The target is the C-type lectin domain of human pulmonary surfactant-associated protein D.

Target sequence: VGEKIFKTAGFVKPFTEAQLLCTQAGGQLASPRSAAENAALQQLVVAKNEAAFLSMTDSKTEGKFTYPTGESLVYSNWAPGEPNDDGGSEDCVEIFTNGKWNDRACGEKRLVVCEF

Starting minibinder sequence: LKGLSEKEALALAEKIIRENSGEFLKVAAEFYVKQKYSQTVVLVVEYKSGRYAVVKLIFFYDKPTPQVIIFDPEDSFEEALNFAKLIVEGARHQ

Predicted structure:
Amino acid sequence: VGEKIFKTAGFVKPFTEAQLLCTQAGGQLASPRSAAENAALQQLVVAKNEAAFLSMTDSKTEGKFTYPTGESLVYSNWAPGEPNDDGGSEDCVEIFTNGKWNDRACGEKRLVVCEF
Amino acid sequence: LKGLSEKEALALAEKIIRENSGEFLKVAAEFYVKQKYSQTVVLVVEYKSGRYAVVKLIFFYDKPTPQVIIFDPEDSFEEALNFAKLIVEGARHQ
């Protein structure tokens, strides 16, 4: 398994802008696929003290989060009771400083972290 | 902008970062890639703190201002340089 690299630009953006920034940099939004990758990502989130967007959304199928490729999640670290997806407007995912995930409206601004 | 020469693109990239960062000390490494509709410059910038930031600038031929991405600085020049090279390789594949 190859090693994945997480890098941040240190500012917050809405999901679409965050996604564009990462793809323009040659990577994609952070997509932790294991507890180890999630922990590595968490270190950046803690260092910046800002929740970050992940790449996964449920925009294609309500309640079913997938990677940008459409692949179903192989790992998750949802906070208790999440995702709760009230109204379908919280299609995006954020990771908190404690490493847990929450569904979030894609229009909110969260830390931009890219993986390469 | 009309296409810049490699020298012009590198010079403009440094100018933009110097003018927009009070922490700027010098360019420690620089890379240039010419693409179909754009020119990409990747810099490893040394800050006054002794830390290194990787910066990617994309100069589109049909746009007046570049897209600029400045990543958080790192303590290790070697790590920053390796990251910059990774970005350059990505740019070469479009």

All structures and binding outcomes here are computed from models of the complex, not measured.

## Variant 1

I69M+F83T changes two hydrophobic residues of the starting binder. I69, on strand 4, rests against target L21, Q24 and A25, and F83, on helix 2, against target K7 and F116. The variant is expected to be a much weaker binder and is discarded. No reliable binding mode emerges. A flexible methionine and a small, polar threonine may both loosen the packing, but their effects cannot be separated.

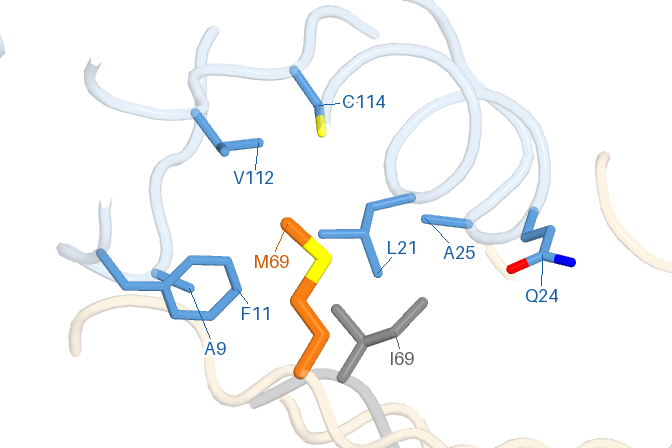
I69M is shown near target L21, Q24 and A25, with the old side chain gray, the new one orange and target residues blue. These views use one predicted model apiece and draw its polar contacts as dashes; the text goes by what most predictions agree on, which may be fewer bonds.

## Variant 2

V27I+G90R alters strand 1 and helix 2 at positions with no consistent target contact. This pair is expected to make a stronger binder, and the variant becomes the parent. R90 hydrogen-bonds to the backbone of target G26 and lies against target G26 and F116. Its long side chain plausibly extends the interface, although V27I, which still makes no steady contact, may contribute indirectly.

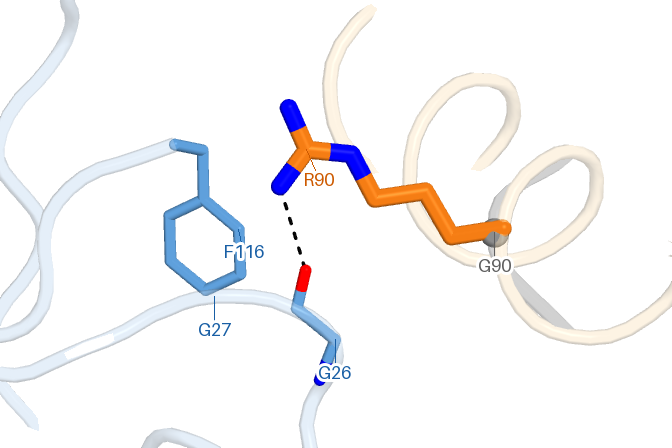
G90R is shown with target G26, G27 and F116.

## Variant 3

E74D+R90G shortens the loop residue that forms a salt bridge with target K7 and removes the arginine that reaches target G26 and F116. A much weaker binder is expected, so the parent stays. The model cannot place the variant with confidence. Aspartate keeps the charge but may fall short of target K7, just as helix 2 loses its arginine contacts.

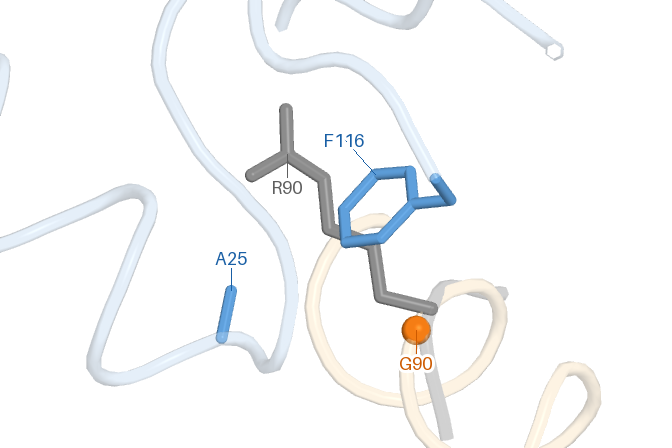
R90G is shown near target A25 and F116, with the parent overlaid on the variant's pose.

## Variant 4

I69N+R90M replaces the isoleucine that meets target L21, Q24 and A25 and the arginine bonded to target G26. The result is expected to be a far weaker binder and is not kept. Its position on the target is uncertain. Asparagine brings a polar amide to a largely nonpolar patch, and methionine cannot donate the arginine's hydrogen bond, so either could be costly.

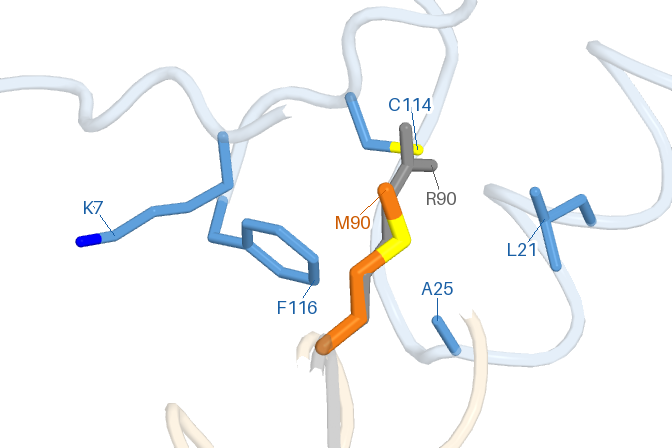
R90M is shown near target A25, C114 and F116, with the parent superimposed on the new pose.

## Variant 5

I69L+D72V+F83W spans strand 4, the following loop and helix 2. I69 contacts target L21, Q24 and A25, and F83 contacts target K7 and F116. D72 pairs backbone to backbone with target T8 and forms a salt bridge with target K48. The variant is expected to be a much weaker binder and is dropped. With no dependable structure to inspect, the lost charge and the reshaped hydrophobic side chains are only possible causes.

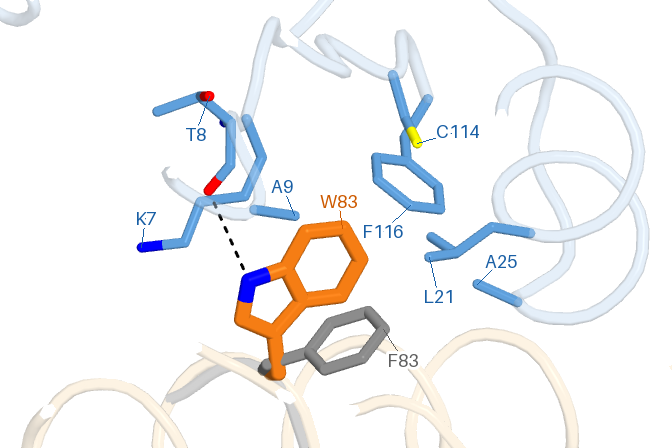
F83W is shown near target K7, A25 and F116, with the parent overlaid on the new pose.

## Variant 6

I70W+L86W introduces tryptophans on strand 4, where I70 grazes target A9, and on helix 2, where L86 leans on target F116. It is expected to be a far weaker binder, and the parent is retained. No convincing complex is predicted. One or both indole rings may be too bulky for the two surfaces to close.

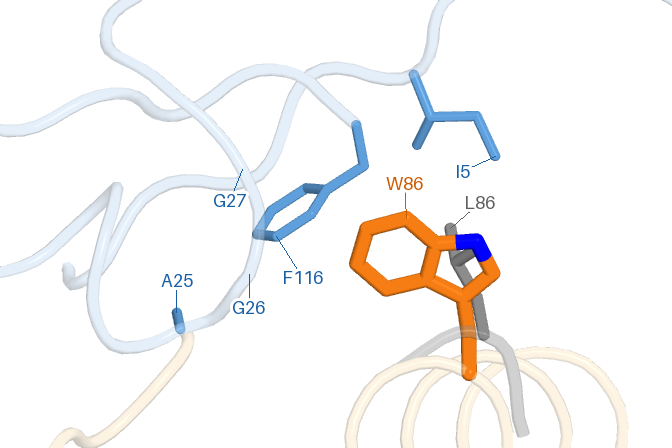
L86W is shown with target I5, G26 and F116.

## Variant 7

Q67Y+D72Y+F83Y puts tyrosine at three interface positions. Q67, on strand 4, hydrogen-bonds to target Q24, D72 engages target T8 and K48, and F83 meets target K7 and F116. The expectation is a much weaker binder, so the variant is set aside. Its contacts cannot be assigned reliably. Large rings may crowd the two polar sites, and the added hydroxyl at 83 may suit nonpolar packing poorly.

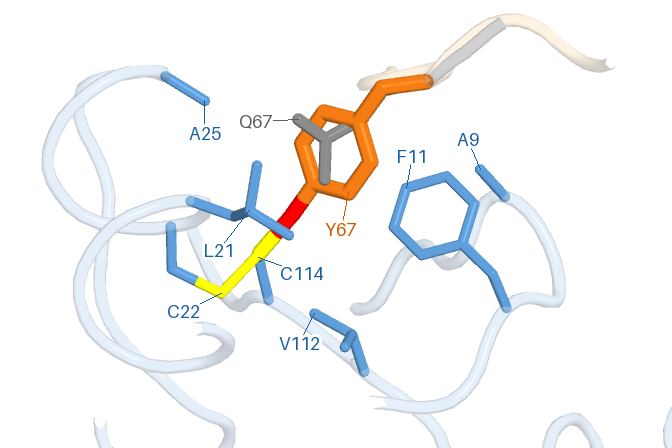
Q67Y is shown near target F11, L21 and A25, with the parent laid over the variant's pose.

## Variant 8

F71V+R90S shrinks F71, which sits on strand 4 against target K7, A25 and F116, and R90, which reaches target G26 and F116. This is expected to be a far weaker binder and is not carried forward. The predicted placement is unreliable. Both mutations remove bulk that covered target F116, probably leaving too little matching surface.

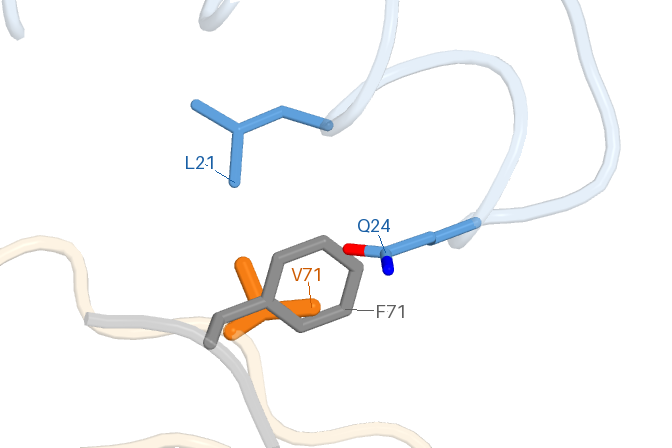
F71V is shown near target L21 and Q24, with the parent superimposed on the new pose.

## Variant 9

In E19S+L43Q+I69L, only I69 has steady target contacts, with L21, Q24 and A25. Binder E19 lies on helix 1 and L43 on strand 2. The variant is expected to be a weaker binder, and the parent stands.

L69 keeps only target A25, while binder F71 loses target A25 and L86 loses target F116. Binder K56 gains a hydrogen bond to the target A25 backbone. Isoleucine's branching may fit this patch better than leucine's, though indirect effects of the other mutations remain possible.

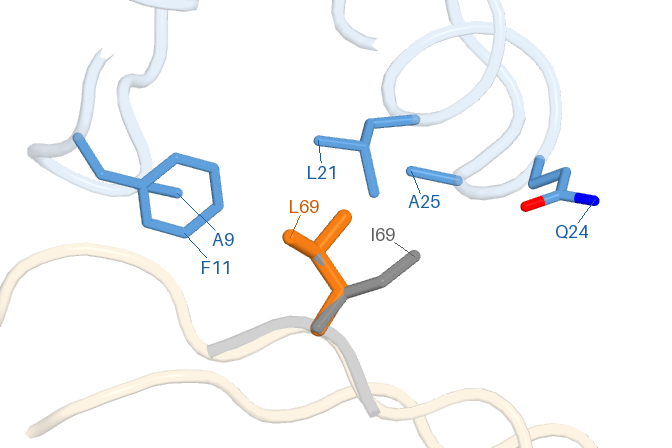
I69L is shown with target L21, Q24 and A25.

## Variant 10

I69W+F83D enlarges the residue facing target L21, Q24 and A25 and puts an acid in place of the ring beside target K7 and F116. A much weaker binder is expected, and the variant is rejected. The model finds no trustworthy arrangement. Tryptophan may overfill its site, and aspartate is costly to bury, even near a lysine.

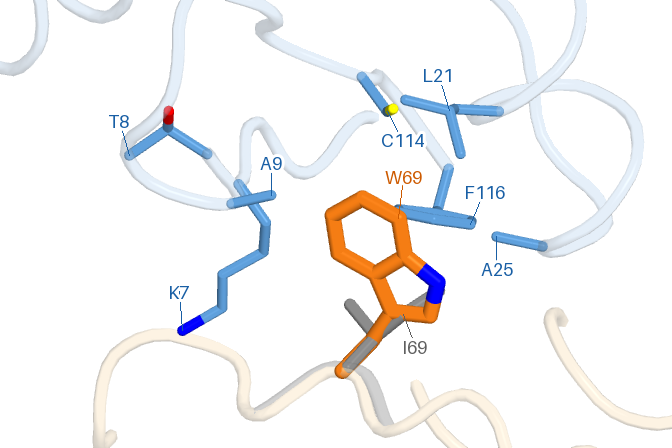
I69W is shown near target A9, L21 and A25, with the parent overlaid on the new pose.

## Variant 11

L86I+R90G changes two helix 2 residues that touch target F116, with R90 also bonded to target G26. The variant is expected to be about as strong a binder as the parent, which is kept.

I86 contacts target I5 instead, G90 has no steady contact, and binder K56 gains a hydrogen bond to the target A25 backbone. The arginine is thus dispensable here, perhaps because the new contacts compensate. This casts suspicion on E74D in variant 3 without isolating it.

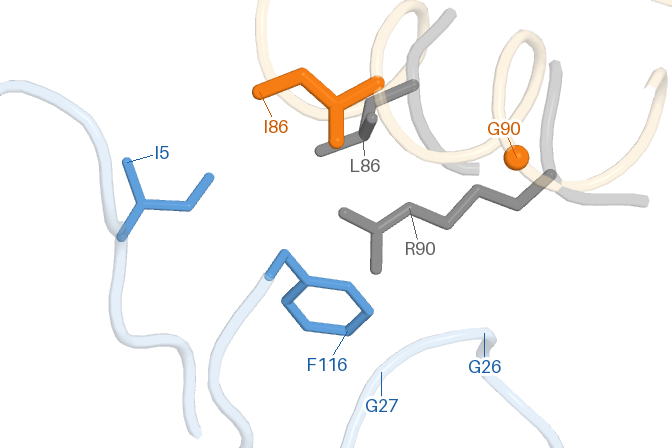
L86I+R90G is shown with target I5, G26, G27 and F116.

## Variant 12

D72E+E74W+F83V alters the loop acids that pair with target K48 and K7, respectively, along with the ring against target K7 and F116. It is expected to be a far weaker binder and is discarded. No well-defined complex results. Losing both a charge partner and an aromatic neighbour of target K7 is a plausible cause, and the longer acid at 72 may also matter.

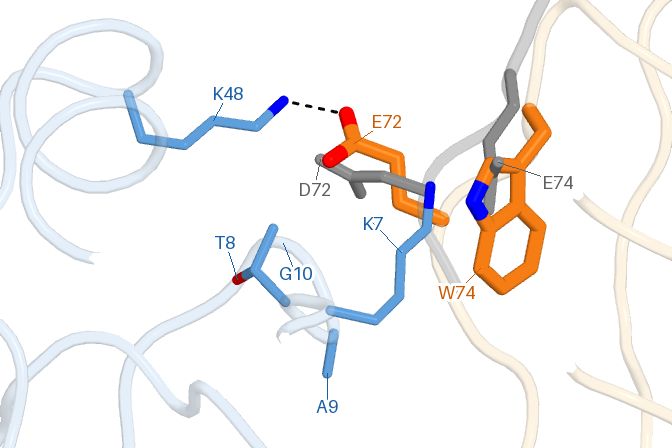
D72E+E74W is shown with target K7, T8 and K48.

## Variant 13

K56L+E79W replaces two charged residues. K56, on strand 3, hydrogen-bonds to the target Q24 backbone and touches target A25, while E79, on helix 2, forms a salt bridge with target K7. An equally strong binder, roughly, is expected, and the parent remains.

L56 still touches target A25, but W79 has no steady contact. Binder I58 and F60 pick up target Q24 as Q67 and I69 lose it, and Q67 meets target L21. The redistributed packing may offset the lost polar interactions.

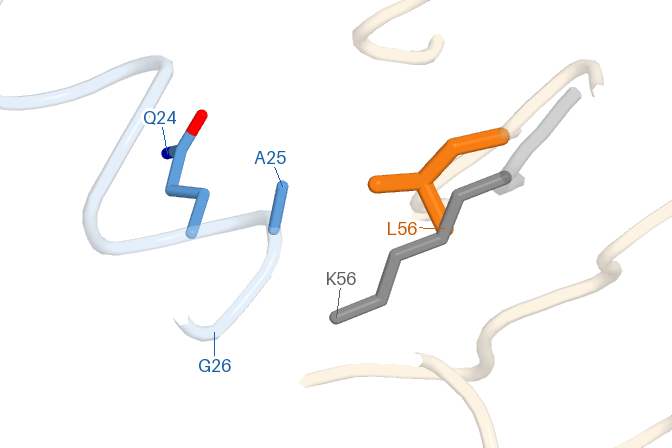
K56L is shown with target Q24, A25 and G26.

## Variant 14

Q67N+D72T shortens the amide bonded to target Q24 and neutralizes the loop residue that engages target T8 and K48. The variant is expected to be a stronger binder and becomes the parent.

N67 keeps the hydrogen bond to target Q24, which binder I58 now also touches. T72 loses the salt bridge but retains the backbone pairing and adds hydrogen bonds to the backbone of target T8 and G10. Compact polar side chains may allow a closer fit, although neither mutation is tested alone.

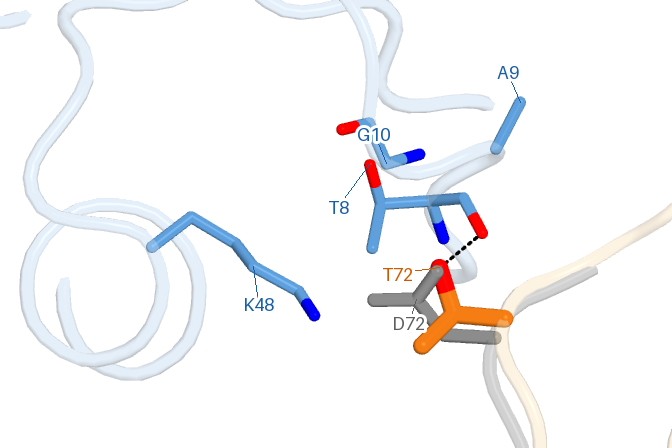
D72T is shown with target T8, G10 and K48.

## Variant 15

I70P+T72D replaces the strand 4 isoleucine that skims target A9 and restores aspartate where threonine bonds to target T8 and G10. A stronger binder is expected, and both mutations pass into the new parent.

P70 rests against target F11, and D72 regains the salt bridge with target K48 while touching T8 and G10. Binder F71 adds target C114, whereas F83 and L86 lose target I5. Proline rings often stack well on aromatic rings, which may explain the gain, but the restored charge could share the credit.

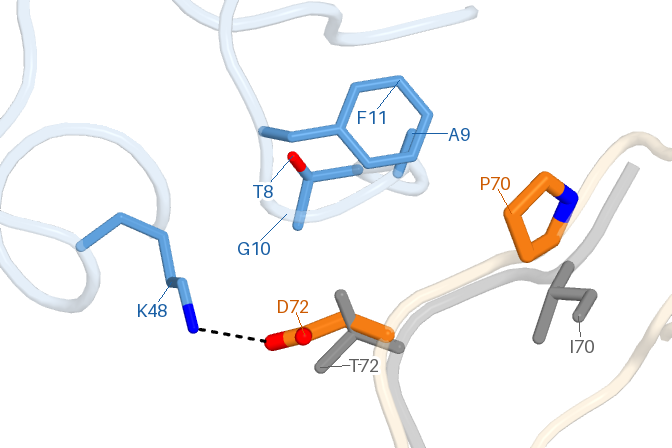
I70P+T72D is shown with target T8, G10, F11 and K48.

## Variant 16

L10I+L12I+I87L swaps isomers at two helix 1 positions without steady target contacts and at I87, on helix 2, which just brushes target A25. The variant is expected to be a slightly stronger binder and takes over as the parent. L87 now reaches target F116, while I10 and I12 remain outside the interface. Fuller coverage of that ring is the likeliest reason, though the helix 1 mutations could subtly affect the fold.

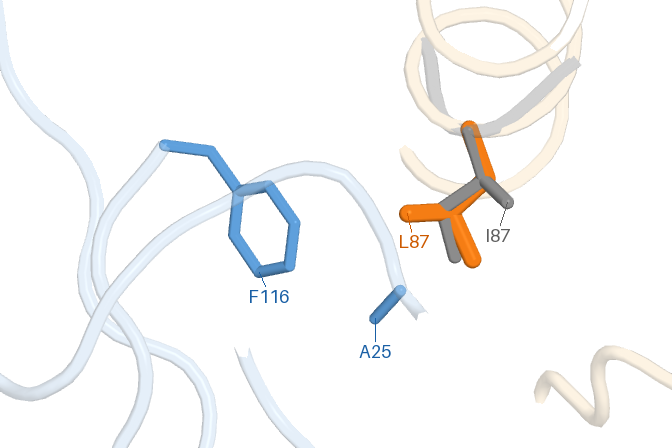
I87L is shown with target A25 and F116.

## Variant 17

V41L+F60L changes V41, on strand 2 with no consistent target contact, and F60, on strand 3 at the edge of target Q24. It is expected to be a comparable binder, so the parent is kept. Neither leucine steadily contacts the target. Binder F83 gains target I5, while hydrogen bonds from N67 to target Q24 and from Q94 to the target T23 backbone disappear. These shifts may be minor or may cancel.

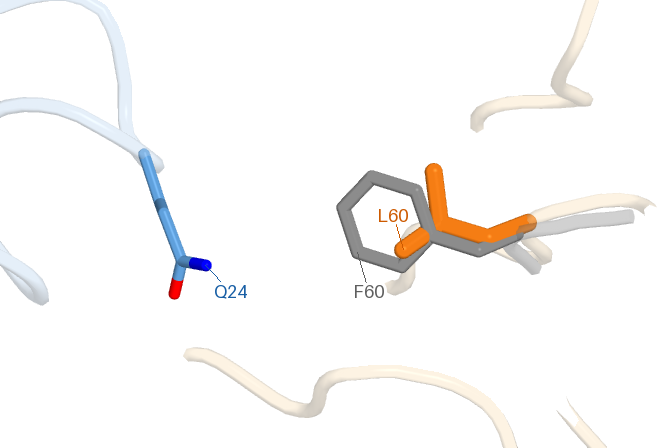
F60L is shown with target Q24.

## Variant 18

F60L+P70I+L86I alters residues that graze target Q24, rest on target F11, and meet target I5 and F116, respectively. The variant is expected to be a weaker binder and is not adopted.

L60 has no steady contact, I70 only skims target A9, and I86 hardly reaches target I5 and F116. Binder I58 and N67 also lose target Q24, and I69 loses target L21. Because F60L and L86I each appear in an earlier neutral variant, losing the proline is the leading suspect, though the effects may be cumulative.

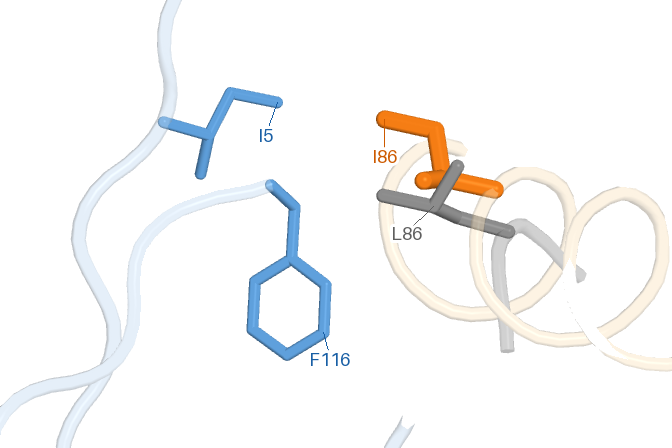
L86I is shown with target I5 and F116.

## Final design

The best design is variant 16, which carries L10I+L12I+V27I+Q67N+I70P+I87L+G90R. It has a confidently predicted interface and is expected to be a much stronger binder than the starting design.

Final sequence: LKGLSEKEAIAIAEKIIRENSGEFLKIAAEFYVKQKYSQTVVLVVEYKSGRYAVVKLIFFYDKPTPNVIPFDPEDSFEEALNFAKLLVERARHQ

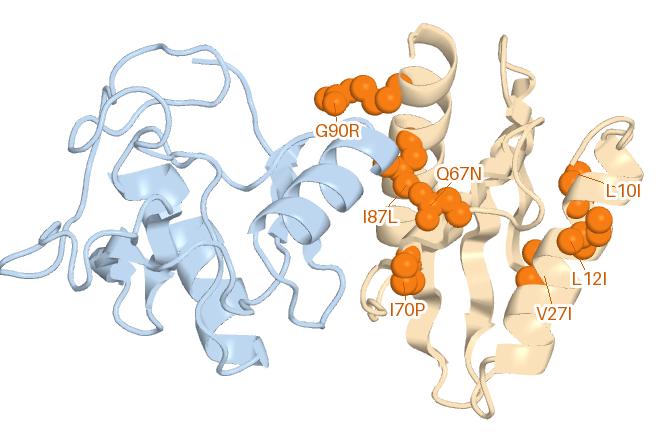
The final complex is shown with the target pale blue, the binder pale orange and side chains that differ from the start as orange spheres.

## What the predictions favor

The predictions favor a closely fitted hydrophobic centre. On binder strand 4, this means isoleucine at 69 against target L21, Q24 and A25, proline at 70 against target F11, and phenylalanine at 71 against target K7, A25 and F116. On helix 2, phenylalanine at 83 and leucines at 86 and 87 gather around target F116.

Around this centre, they favor polar side chains of suitable reach: a short amide at binder position 67 for target Q24, and glutamate at 74 for target K7. Position 72 pairs with the target T8 backbone and accepts either aspartate, for target K48, or threonine. Binder K56 and R90 bond to the backbone of target Q24 and G26, respectively, although each is replaced in one variant at no clear predicted cost.

The predictions argue against reshaping binder I69, shrinking F71, replacing E74 or F83, and adding bulky aromatics at 67, 70, 72 or 86. All of these changes occur alongside other mutations, so the warnings apply most firmly to the combinations tested.